# Fitting a minibinder to an immunity protein

The surface this binder covers runs from a group of strands, across a helix bearing serines and aromatic rings, to a tyrosine-rich loop. It belongs to our target, an Immunity protein 63 domain-containing protein from Alphaproteobacteria.

Target sequence: MNIPNEILTTYRRLSEKMNGQPSDFPLGTAPDNFGGRHLEVSEDGKMALVATDRGVETKRLETYSVDELMYWIFKSYANSKAFYRKNAQYDYVKSQEMALEEIGKVSVEWRERLRQEQSNDQS

The starting minibinder, 65 residues long: MEEVREKVLEELRKISGLDDKEFRKKFRELLENNKDAYEVIIELYKGRILFDFDDIAIASRRLVQ

In silico complex, binder last:
Amino acid sequence: MNIPNEILTTYRRLSEKMNGQPSDFPLGTAPDNFGGRHLEVSEDGKMALVATDRGVETKRLETYSVDELMYWIFKSYANSKAFYRKNAQYDYVKSQEMALEEIGKVSVEWRERLRQEQSNDQS
Amino acid sequence: MEEVREKVLEELRKISGLDDKEFRKKFRELLENNKDAYEVIIELYKGRILFDFDDIAIASRRLVQ
Repeated sequence: MNIPNEILTTYRRLSEKMNGQPSDFPLGTAPDNFGGRHLEVSEDGKMALVATDRGVETKRLETYSVDELMYWIFKSYANSKAFYRKNAQYDYVKSQEMALEEIGKVSVEWRERLRQEQSNDQS
Repeated sequence: MEEVREKVLEELRKISGLDDKEFRKKFRELLENNKDAYEVIIELYKGRILFDFDDIAIASRRLVQ
């Protein structure tokens, strides 16, 4: 399976906004032995961001929109960056705020979208 | 580290049978109240770069089941 150039090019452009320099697309197209995520692209153009853990599928997000796929990728990237800040006791609320700051570097619209998602999870 | 890790995994096992919502709450509380637990979870999942908090919670629950 080859990853479409639109996905690769779009990721590089957006990653520059978050990190200050462009980076290569971070996902492979096969399940990861470390319980990571991978990308599946079907012949009809459906894209799936799939999480696996030790051979078991634990999450599947599907879309036909490269923009939607990128939102999911950068949201997850922002959340993981916020989680790995271990220089103090873990603080869930502060972690959520840091993730908003990180994704906001890419898109103000995505920061607002994530904020709404975080509020809905609090219920 | 091996002894600390086993204590943390035992704490996870104690809460692993709760329903999803209660597990998520207790898991978050465990990480917030126990720095060793937070550090153990970081080390178990270090190297993953695309995840949400729920992903960590799900994988951690499965690890001890």

The binder's second and third helices lie against target Phe83 and the loop through Tyr92. A binder loop then crosses the target's helix near Ser76 and Ser80, and the fourth helix reaches the strands. Every structure and every change in binding here is computed by a model, with nothing measured at the bench. Each variant is made from, and compared with, the best design so far, the incumbent.

## Ile42Ala

Binder Ile42, in the third helix, rests against target Phe83 and Lys86. What happens if we trim it to alanine?

Prediction: The mutation is predicted to be harmful. Ala42 touches target Tyr84 instead, and backbone hydrogen bonds in the binder's loop rearrange. A methyl group probably cannot cover the surface that isoleucine does.

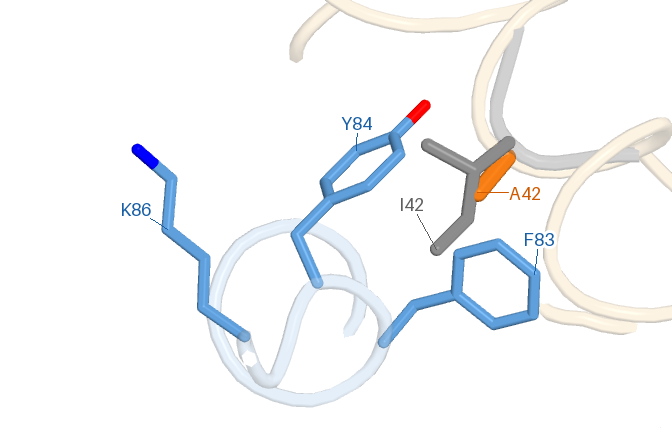
Ile42Ala, with the old side chain in gray, the new one in orange, and target Phe83, Tyr84 and Lys86 in blue. The close-ups each come from a single predicted structure, whose polar contacts are dashed; the discussion ignores those that don't recur across predictions.

## Phe51Ser

In the binder's loop, Phe51 lies against target Ser80, Phe83 and Tyr84. Can a small, polar serine take its place?

Prediction: Predicted affinity decreases sharply. Ser51 hydrogen-bonds to target Arg37 and touches Ser76, and the binder shifts. The new bond apparently does not repay the loss of the ring.

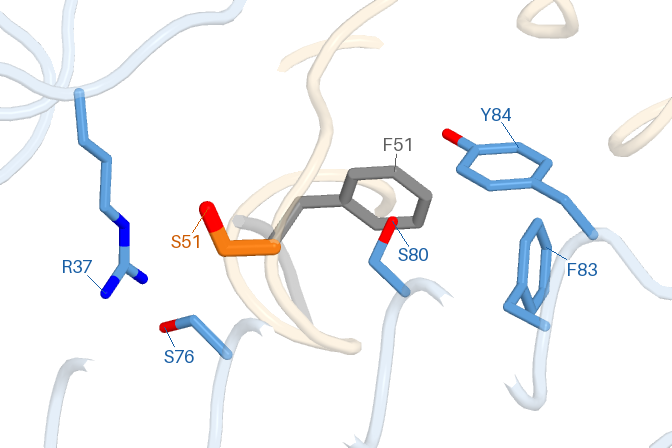
Phe51Ser with target Arg37, Ser76, Ser80, Phe83 and Tyr84.

## Leu50Ala

Binder Leu50, in the same loop, nestles among target Leu27, Ile73, Ser76 and Tyr77, its backbone hydrogen-bonded to Arg37. How does alanine fare?

Prediction: It is computed to be highly unfavorable, and the binder can no longer be placed reliably. Alanine keeps the backbone, so lost hydrophobic bulk is the likely cause.

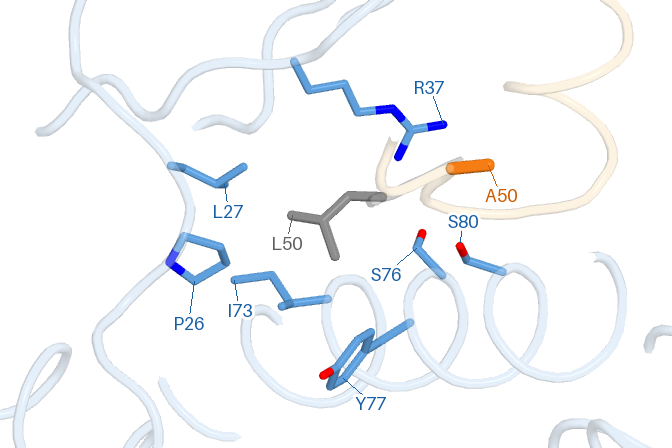
Leu50Ala with target residues including Leu27, Ile73, Ser76 and Tyr77.

## Asn33Arg

Asn33, in the binder's second helix, only grazes target Gln89. Does a long, positive arginine matter at this edge?

Prediction: The mutation is predicted to be strongly deleterious. Arg33 finds no lasting partner, while binder Leu31 leaves target Phe83 and Tyr90 for Tyr92. The contacts at position 33 do not explain so large an effect.

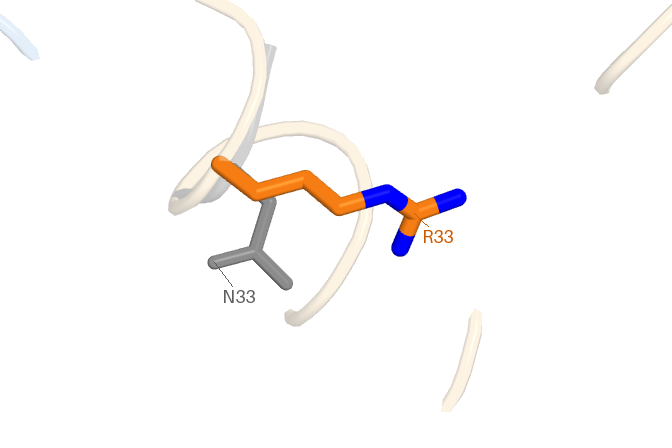
Asn33Arg, with the old binder laid onto the new pose and no target residue near enough to draw.

## Phe51Tyr

Return to binder Phe51, against target Ser80, Phe83 and Tyr84. What if we keep the ring and add a hydroxyl?

Prediction: Tyrosine is predicted to destabilize the complex greatly. It makes a backbone hydrogen bond to target Ser80, but the ring's packing is gone. Perhaps the hydroxyl lacks room or is costly to bury.

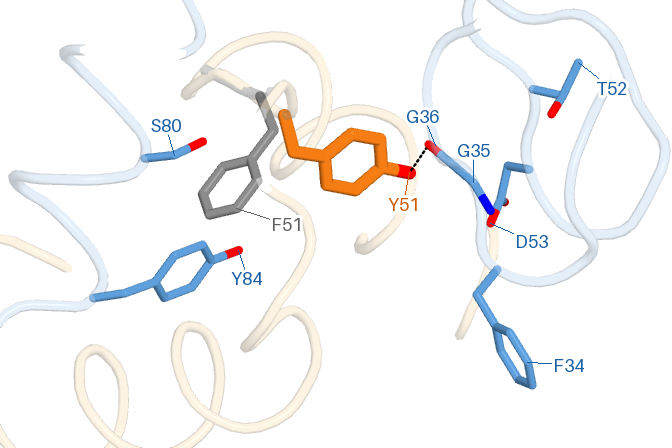
Phe51Tyr with target residues including Phe34, Gly35, Asp53, Ser80 and Tyr84.

## Leu31Gln

From the second helix, binder Leu31 presses on target Phe83 and Tyr90. Can glutamine, similar in size but polar, do that job?

Prediction: Predicted affinity decreases steeply, and no dependable arrangement of the complex emerges. An amide gives up water reluctantly, which plausibly makes it a poor partner for these rings.

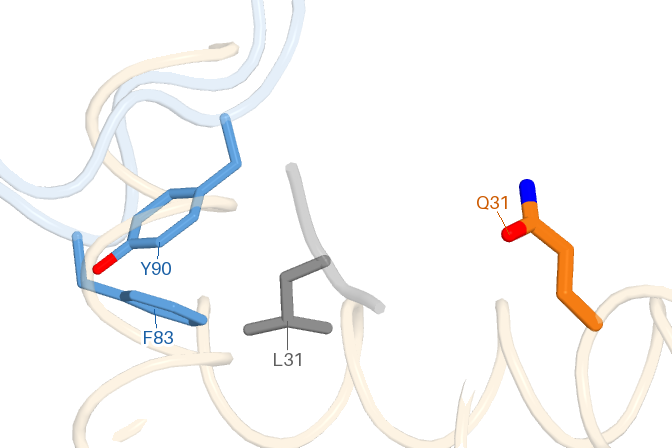
Leu31Gln laid onto the earlier design's pose, with target Phe83 and Tyr90.

## Ile56Phe

Binder Ile56 reaches target Phe83 from the fourth helix. What comes of offering that ring another ring?

Prediction: The variant is computed to be very unfavorable. Phe56 holds no consistent contact, and binder Leu31 loses target Phe83 and Tyr90. The larger, flatter side chain may not fit the cluster.

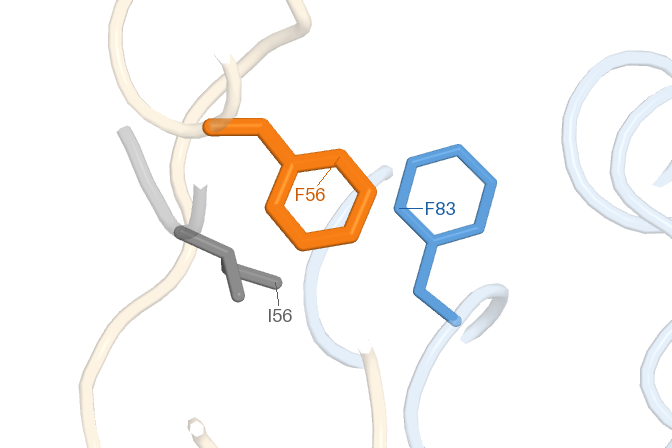
Ile56Phe with target Phe83.

## Tyr45Phe and Asp52Phe

Binder Tyr45, in the third helix, hydrogen-bonds through its backbone to target Tyr84. Binder Asp52, in the loop, forms a salt bridge with target Lys59 and hydrogen bonds with Ser76 and Asn79. What if both become phenylalanine?

Prediction: The pair is predicted to be severely harmful, leaving the binder's position uncertain. Phenylalanine cannot replace the aspartate's polar bonds, a plausible cause, but neither mutation is tested alone.

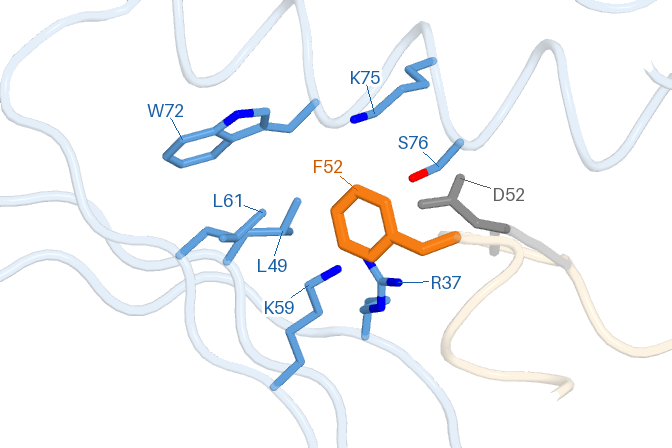
Asp52Phe with target residues including Arg37, Lys59, Lys75 and Ser76.

## Phe51Met

Methionine is hydrophobic and flexible. Can it stand in for binder Phe51 against target Ser80, Phe83 and Tyr84?

Prediction: Predicted affinity decreases greatly. Met51 touches target Gly35, and the binder settles differently. Taken with serine and tyrosine, this suggests that the position needs both a ring's shape and a nonpolar tip.

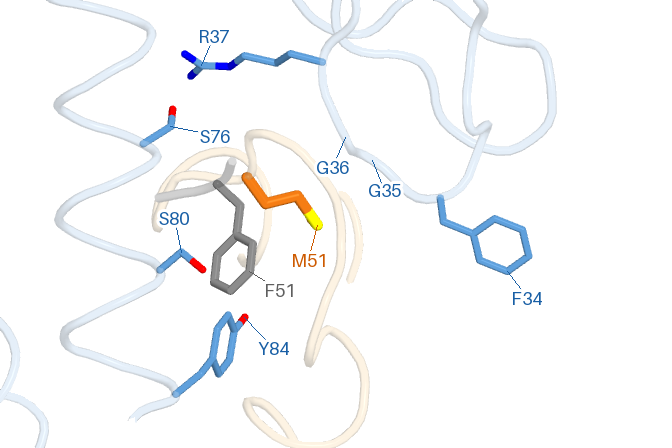
Phe51Met with target residues including Gly35, Arg37, Ser80 and Tyr84.

## Ile49Leu

Binder Ile49, in the loop, contacts target Pro26 and makes a backbone hydrogen bond to Ser80. Does moving its branch point make a difference?

Prediction: The mutation is predicted to be deleterious. The leucine meets target Tyr77, while binder Arg48 loses its bond to target Phe34 and binder Asp52 its salt bridge. Branching near the backbone may help set the loop's shape.

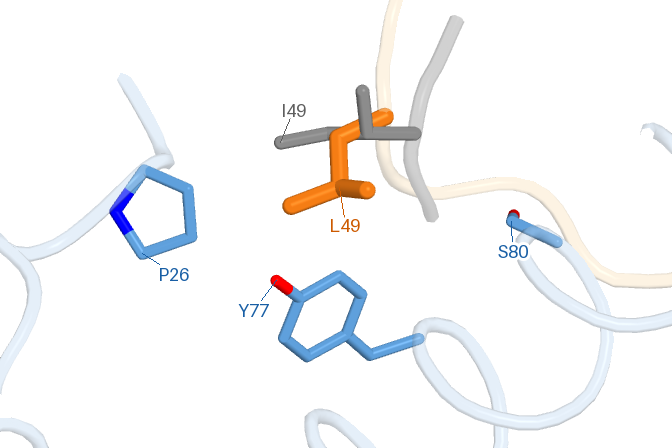
Ile49Leu with target Pro26, Tyr77 and Ser80.

## Tyr45Leu

Binder Tyr45 engages target Tyr84 through a backbone hydrogen bond. What does leucine do here, late in the third helix?

Prediction: It is predicted to be beneficial, and this variant replaces the starting design as the incumbent. Leu45 keeps the bond and also lies against target Tyr84. In the binder's loop, the Ile49 backbone now bonds to target Arg37 and the Leu50 backbone to target Ser80. A compact, helix-friendly side chain probably sits more snugly here.

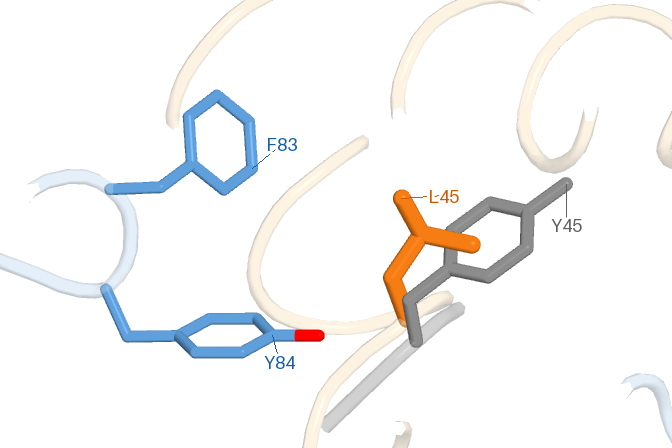
Tyr45Leu with target Phe83 and Tyr84.

## Arg48Ser

In the binder's loop, Arg48 hydrogen-bonds to the backbone of target Phe34, touches Gly35, and bonds through its own backbone to Tyr84. Is serine enough?

Prediction: The mutation is predicted to destabilize the complex markedly. Ser48 keeps only the backbone bond to target Tyr84, presumably because it is too short to reach the other partners.

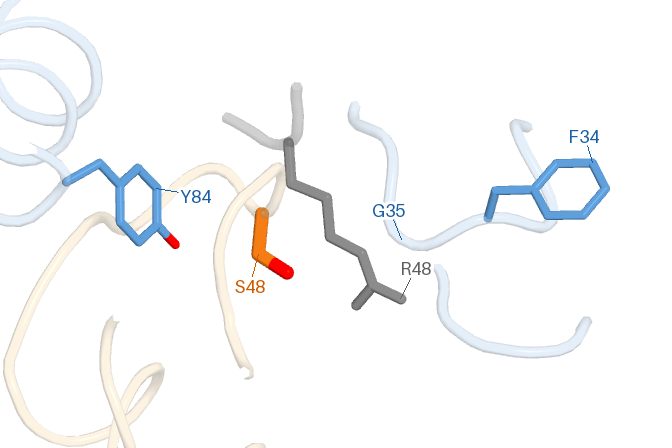
Arg48Ser with target Phe34, Gly35 and Tyr84.

## Leu45Ser

Binder Leu45 both leans on target Tyr84 and bonds to it through the backbone. How does serine compare?

Prediction: It is computed to be far less favorable, with no trustworthy placement of the binder. Serine offers little nonpolar surface and supports helices poorly, and either could contribute.

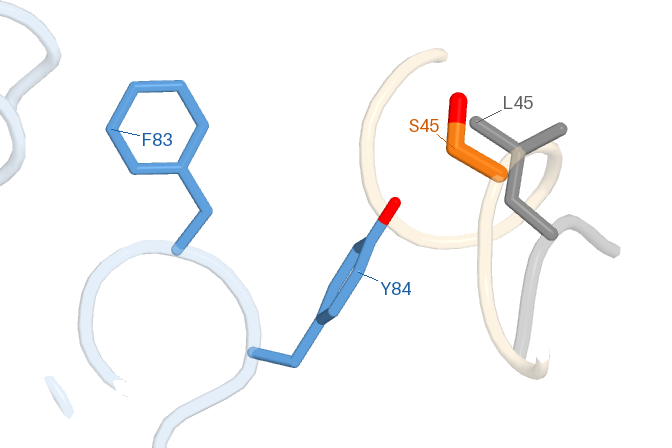
Leu45Ser with target Phe83 and Tyr84.

## Arg24Tyr and Tyr38Phe

Binder Arg24, in the second helix, forms a salt bridge with target Asp121. Binder Tyr38, in the third, hydrogen-bonds to the backbone of target Phe83 and contacts that residue, Ala88, Gln89 and Tyr90. What follows when they become tyrosine and phenylalanine, respectively?

Prediction: Together they are predicted to be very harmful. Tyr24 has no stable contact, and the binder moves, putting its Phe38 against target Phe83, Asp91, Tyr92 and Ser95. Losing the salt bridge, the hydroxyl or both may be responsible.

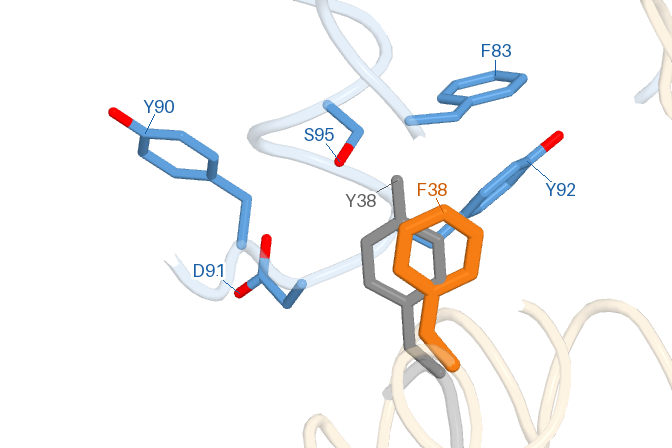
Tyr38Phe, with the old binder laid onto the new pose, beside target Phe83, Tyr90, Asp91, Tyr92 and Ser95.

## Gln65Glu

Gln65, at the binder's C-terminus, just brushes target Arg54. What would you expect from a negative charge here?

Prediction: Predicted affinity decreases sharply, and the model cannot settle on a binding mode. Opposite charges might be expected to attract, and the faint original contact does not explain the result.

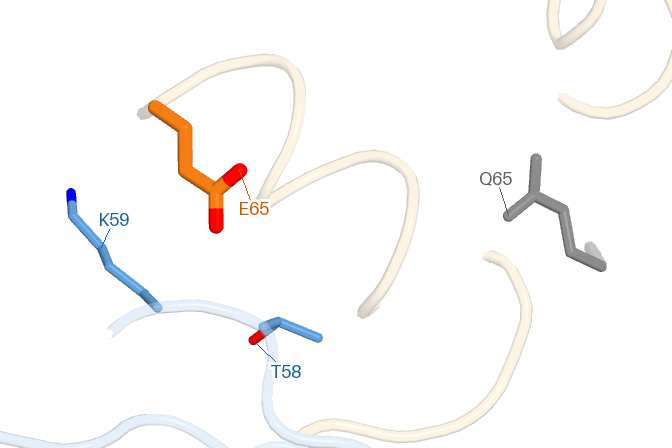
Gln65Glu laid onto the earlier design's pose, with target Thr58 and Lys59.

## Leu31Gln and Ile49Val

Binder Leu31 still meets target Phe83 and Tyr90, while binder Ile49 now touches target Arg37 and Ser76, with a backbone bond to the arginine. How do glutamine at 31 and valine at 49 fare together?

Prediction: The combination is predicted to be strongly deleterious, and the binder's location is unresolved. Leu31Gln does the same alone in the starting design, so it may suffice here, and valine's effect remains unknown.

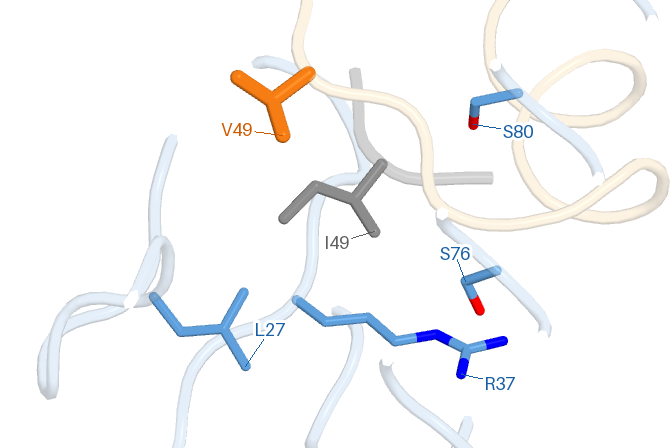
Ile49Val with target Leu27, Arg37, Ser76 and Ser80.

## Ile49Glu

With binder Ile49 resting on target Ser76 and the positive Arg37, what does glutamate bring?

Prediction: The mutation is computed to be highly unfavorable. Glu49 retains the backbone bond to target Arg37, but forms no salt bridge and loses the packing. The site seems to prefer nonpolar contact to a complementary charge.

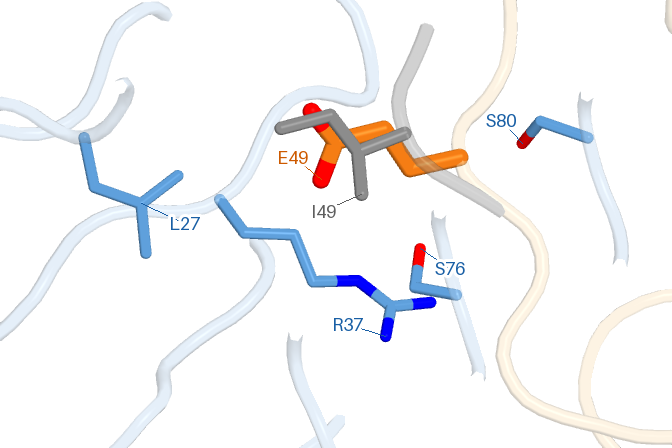
Ile49Glu with target Leu27, Arg37, Ser76 and Ser80.

## Glu43Gln and Leu50Phe

Binder Glu43, in the third helix, hardly reaches target Lys86. Binder Leu50 now lies against target Tyr84, its backbone bonded to Ser80. What if the former becomes glutamine and the latter phenylalanine?

Prediction: Predicted affinity increases, and both mutations join Tyr45Leu in the incumbent. Gln43 has no persistent partner, and Phe50 keeps the backbone bond without clear new packing. The contacts do not explain the gain, and neither mutation can be credited separately.

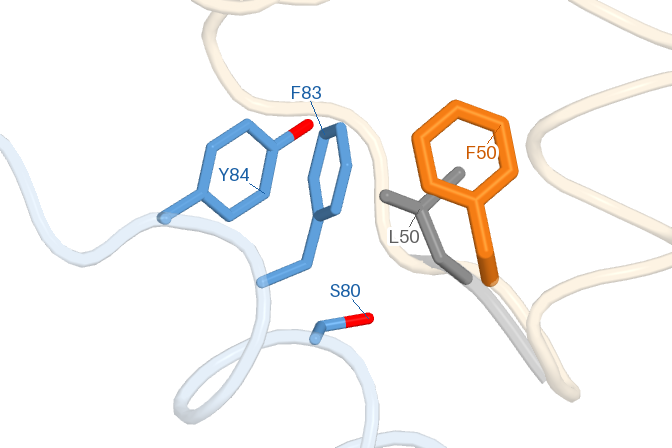
Leu50Phe with target Ser80, Phe83 and Tyr84.

## Lys21Gln and Tyr38Glu

Binder Lys21, in the second helix, skims target Ser123. Binder Tyr38 hydrogen-bonds to the backbones of target Phe83 and Arg85 and sits against Phe83, Gln89 and Tyr90. What do glutamine at 21 and glutamate at 38 do?

Prediction: They are predicted to destabilize the complex severely, and no reliable docking emerges. Loss of the well-connected tyrosine is the likelier cause, though the pair does not isolate it.

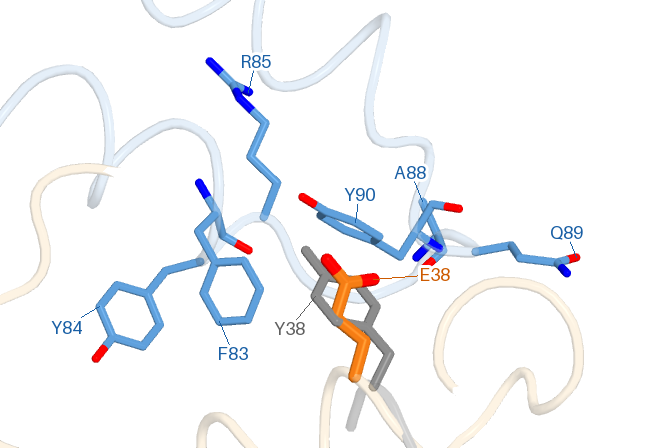
Tyr38Glu laid onto the earlier design's pose, with target residues including Phe83, Arg85, Gln89 and Tyr90.

## What does this target want?

The best design carries Glu43Gln, Tyr45Leu and Leu50Phe. It is computed to be far more favorable than the start, and its interface is modelled with confidence.

Final sequence: MEEVREKVLEELRKISGLDDKEFRKKFRELLENNKDAYEVIIQLLKGRIFFDFDDIAIASRRLVQ

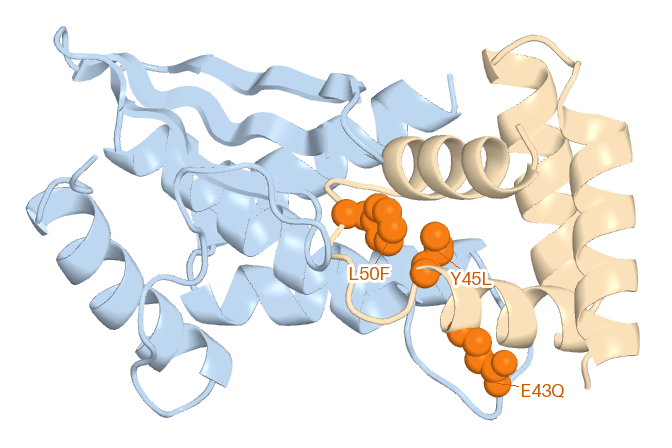
The whole final complex, with the target pale blue, the binder pale orange, and side chains that differ from the start as orange spheres.

The predictions favor a hydrophobic cover over the target's aromatic rings. Binder Leu31, Tyr38, Ile41 and Ile56 surround target Phe83, binder Ile42 meets target Tyr84, and binder Phe53 lies on target Tyr90 and Tyr92. Aliphatic side chains of the original size suit positions 31, 42 and 56, while tyrosine at 38 adds hydrogen bonds to the target's backbone. In every strongly unfavorable variant that can still be placed, binder Leu31 loses target Phe83 and Tyr90.

In and around the binder's loop, the predictions favor leucine at 45, arginine at 48, isoleucine at 49, a large hydrophobe at 50 and phenylalanine at 51. This stretch makes backbone hydrogen bonds to target Asn79, Ser80 and Tyr84. Its side-chain partners are less settled, since binder Phe51 ends up against target Arg37, Leu49, Lys59 and Leu61. Farther along, binder Arg62 keeps its salt bridge with target Asp53.

The predictions argue against shrinking these hydrophobic side chains, making them polar, or putting a ring at 56. They also warn against adding a charge just because an opposite one lies nearby, or assuming that edge positions such as 33 and 65 are free to change.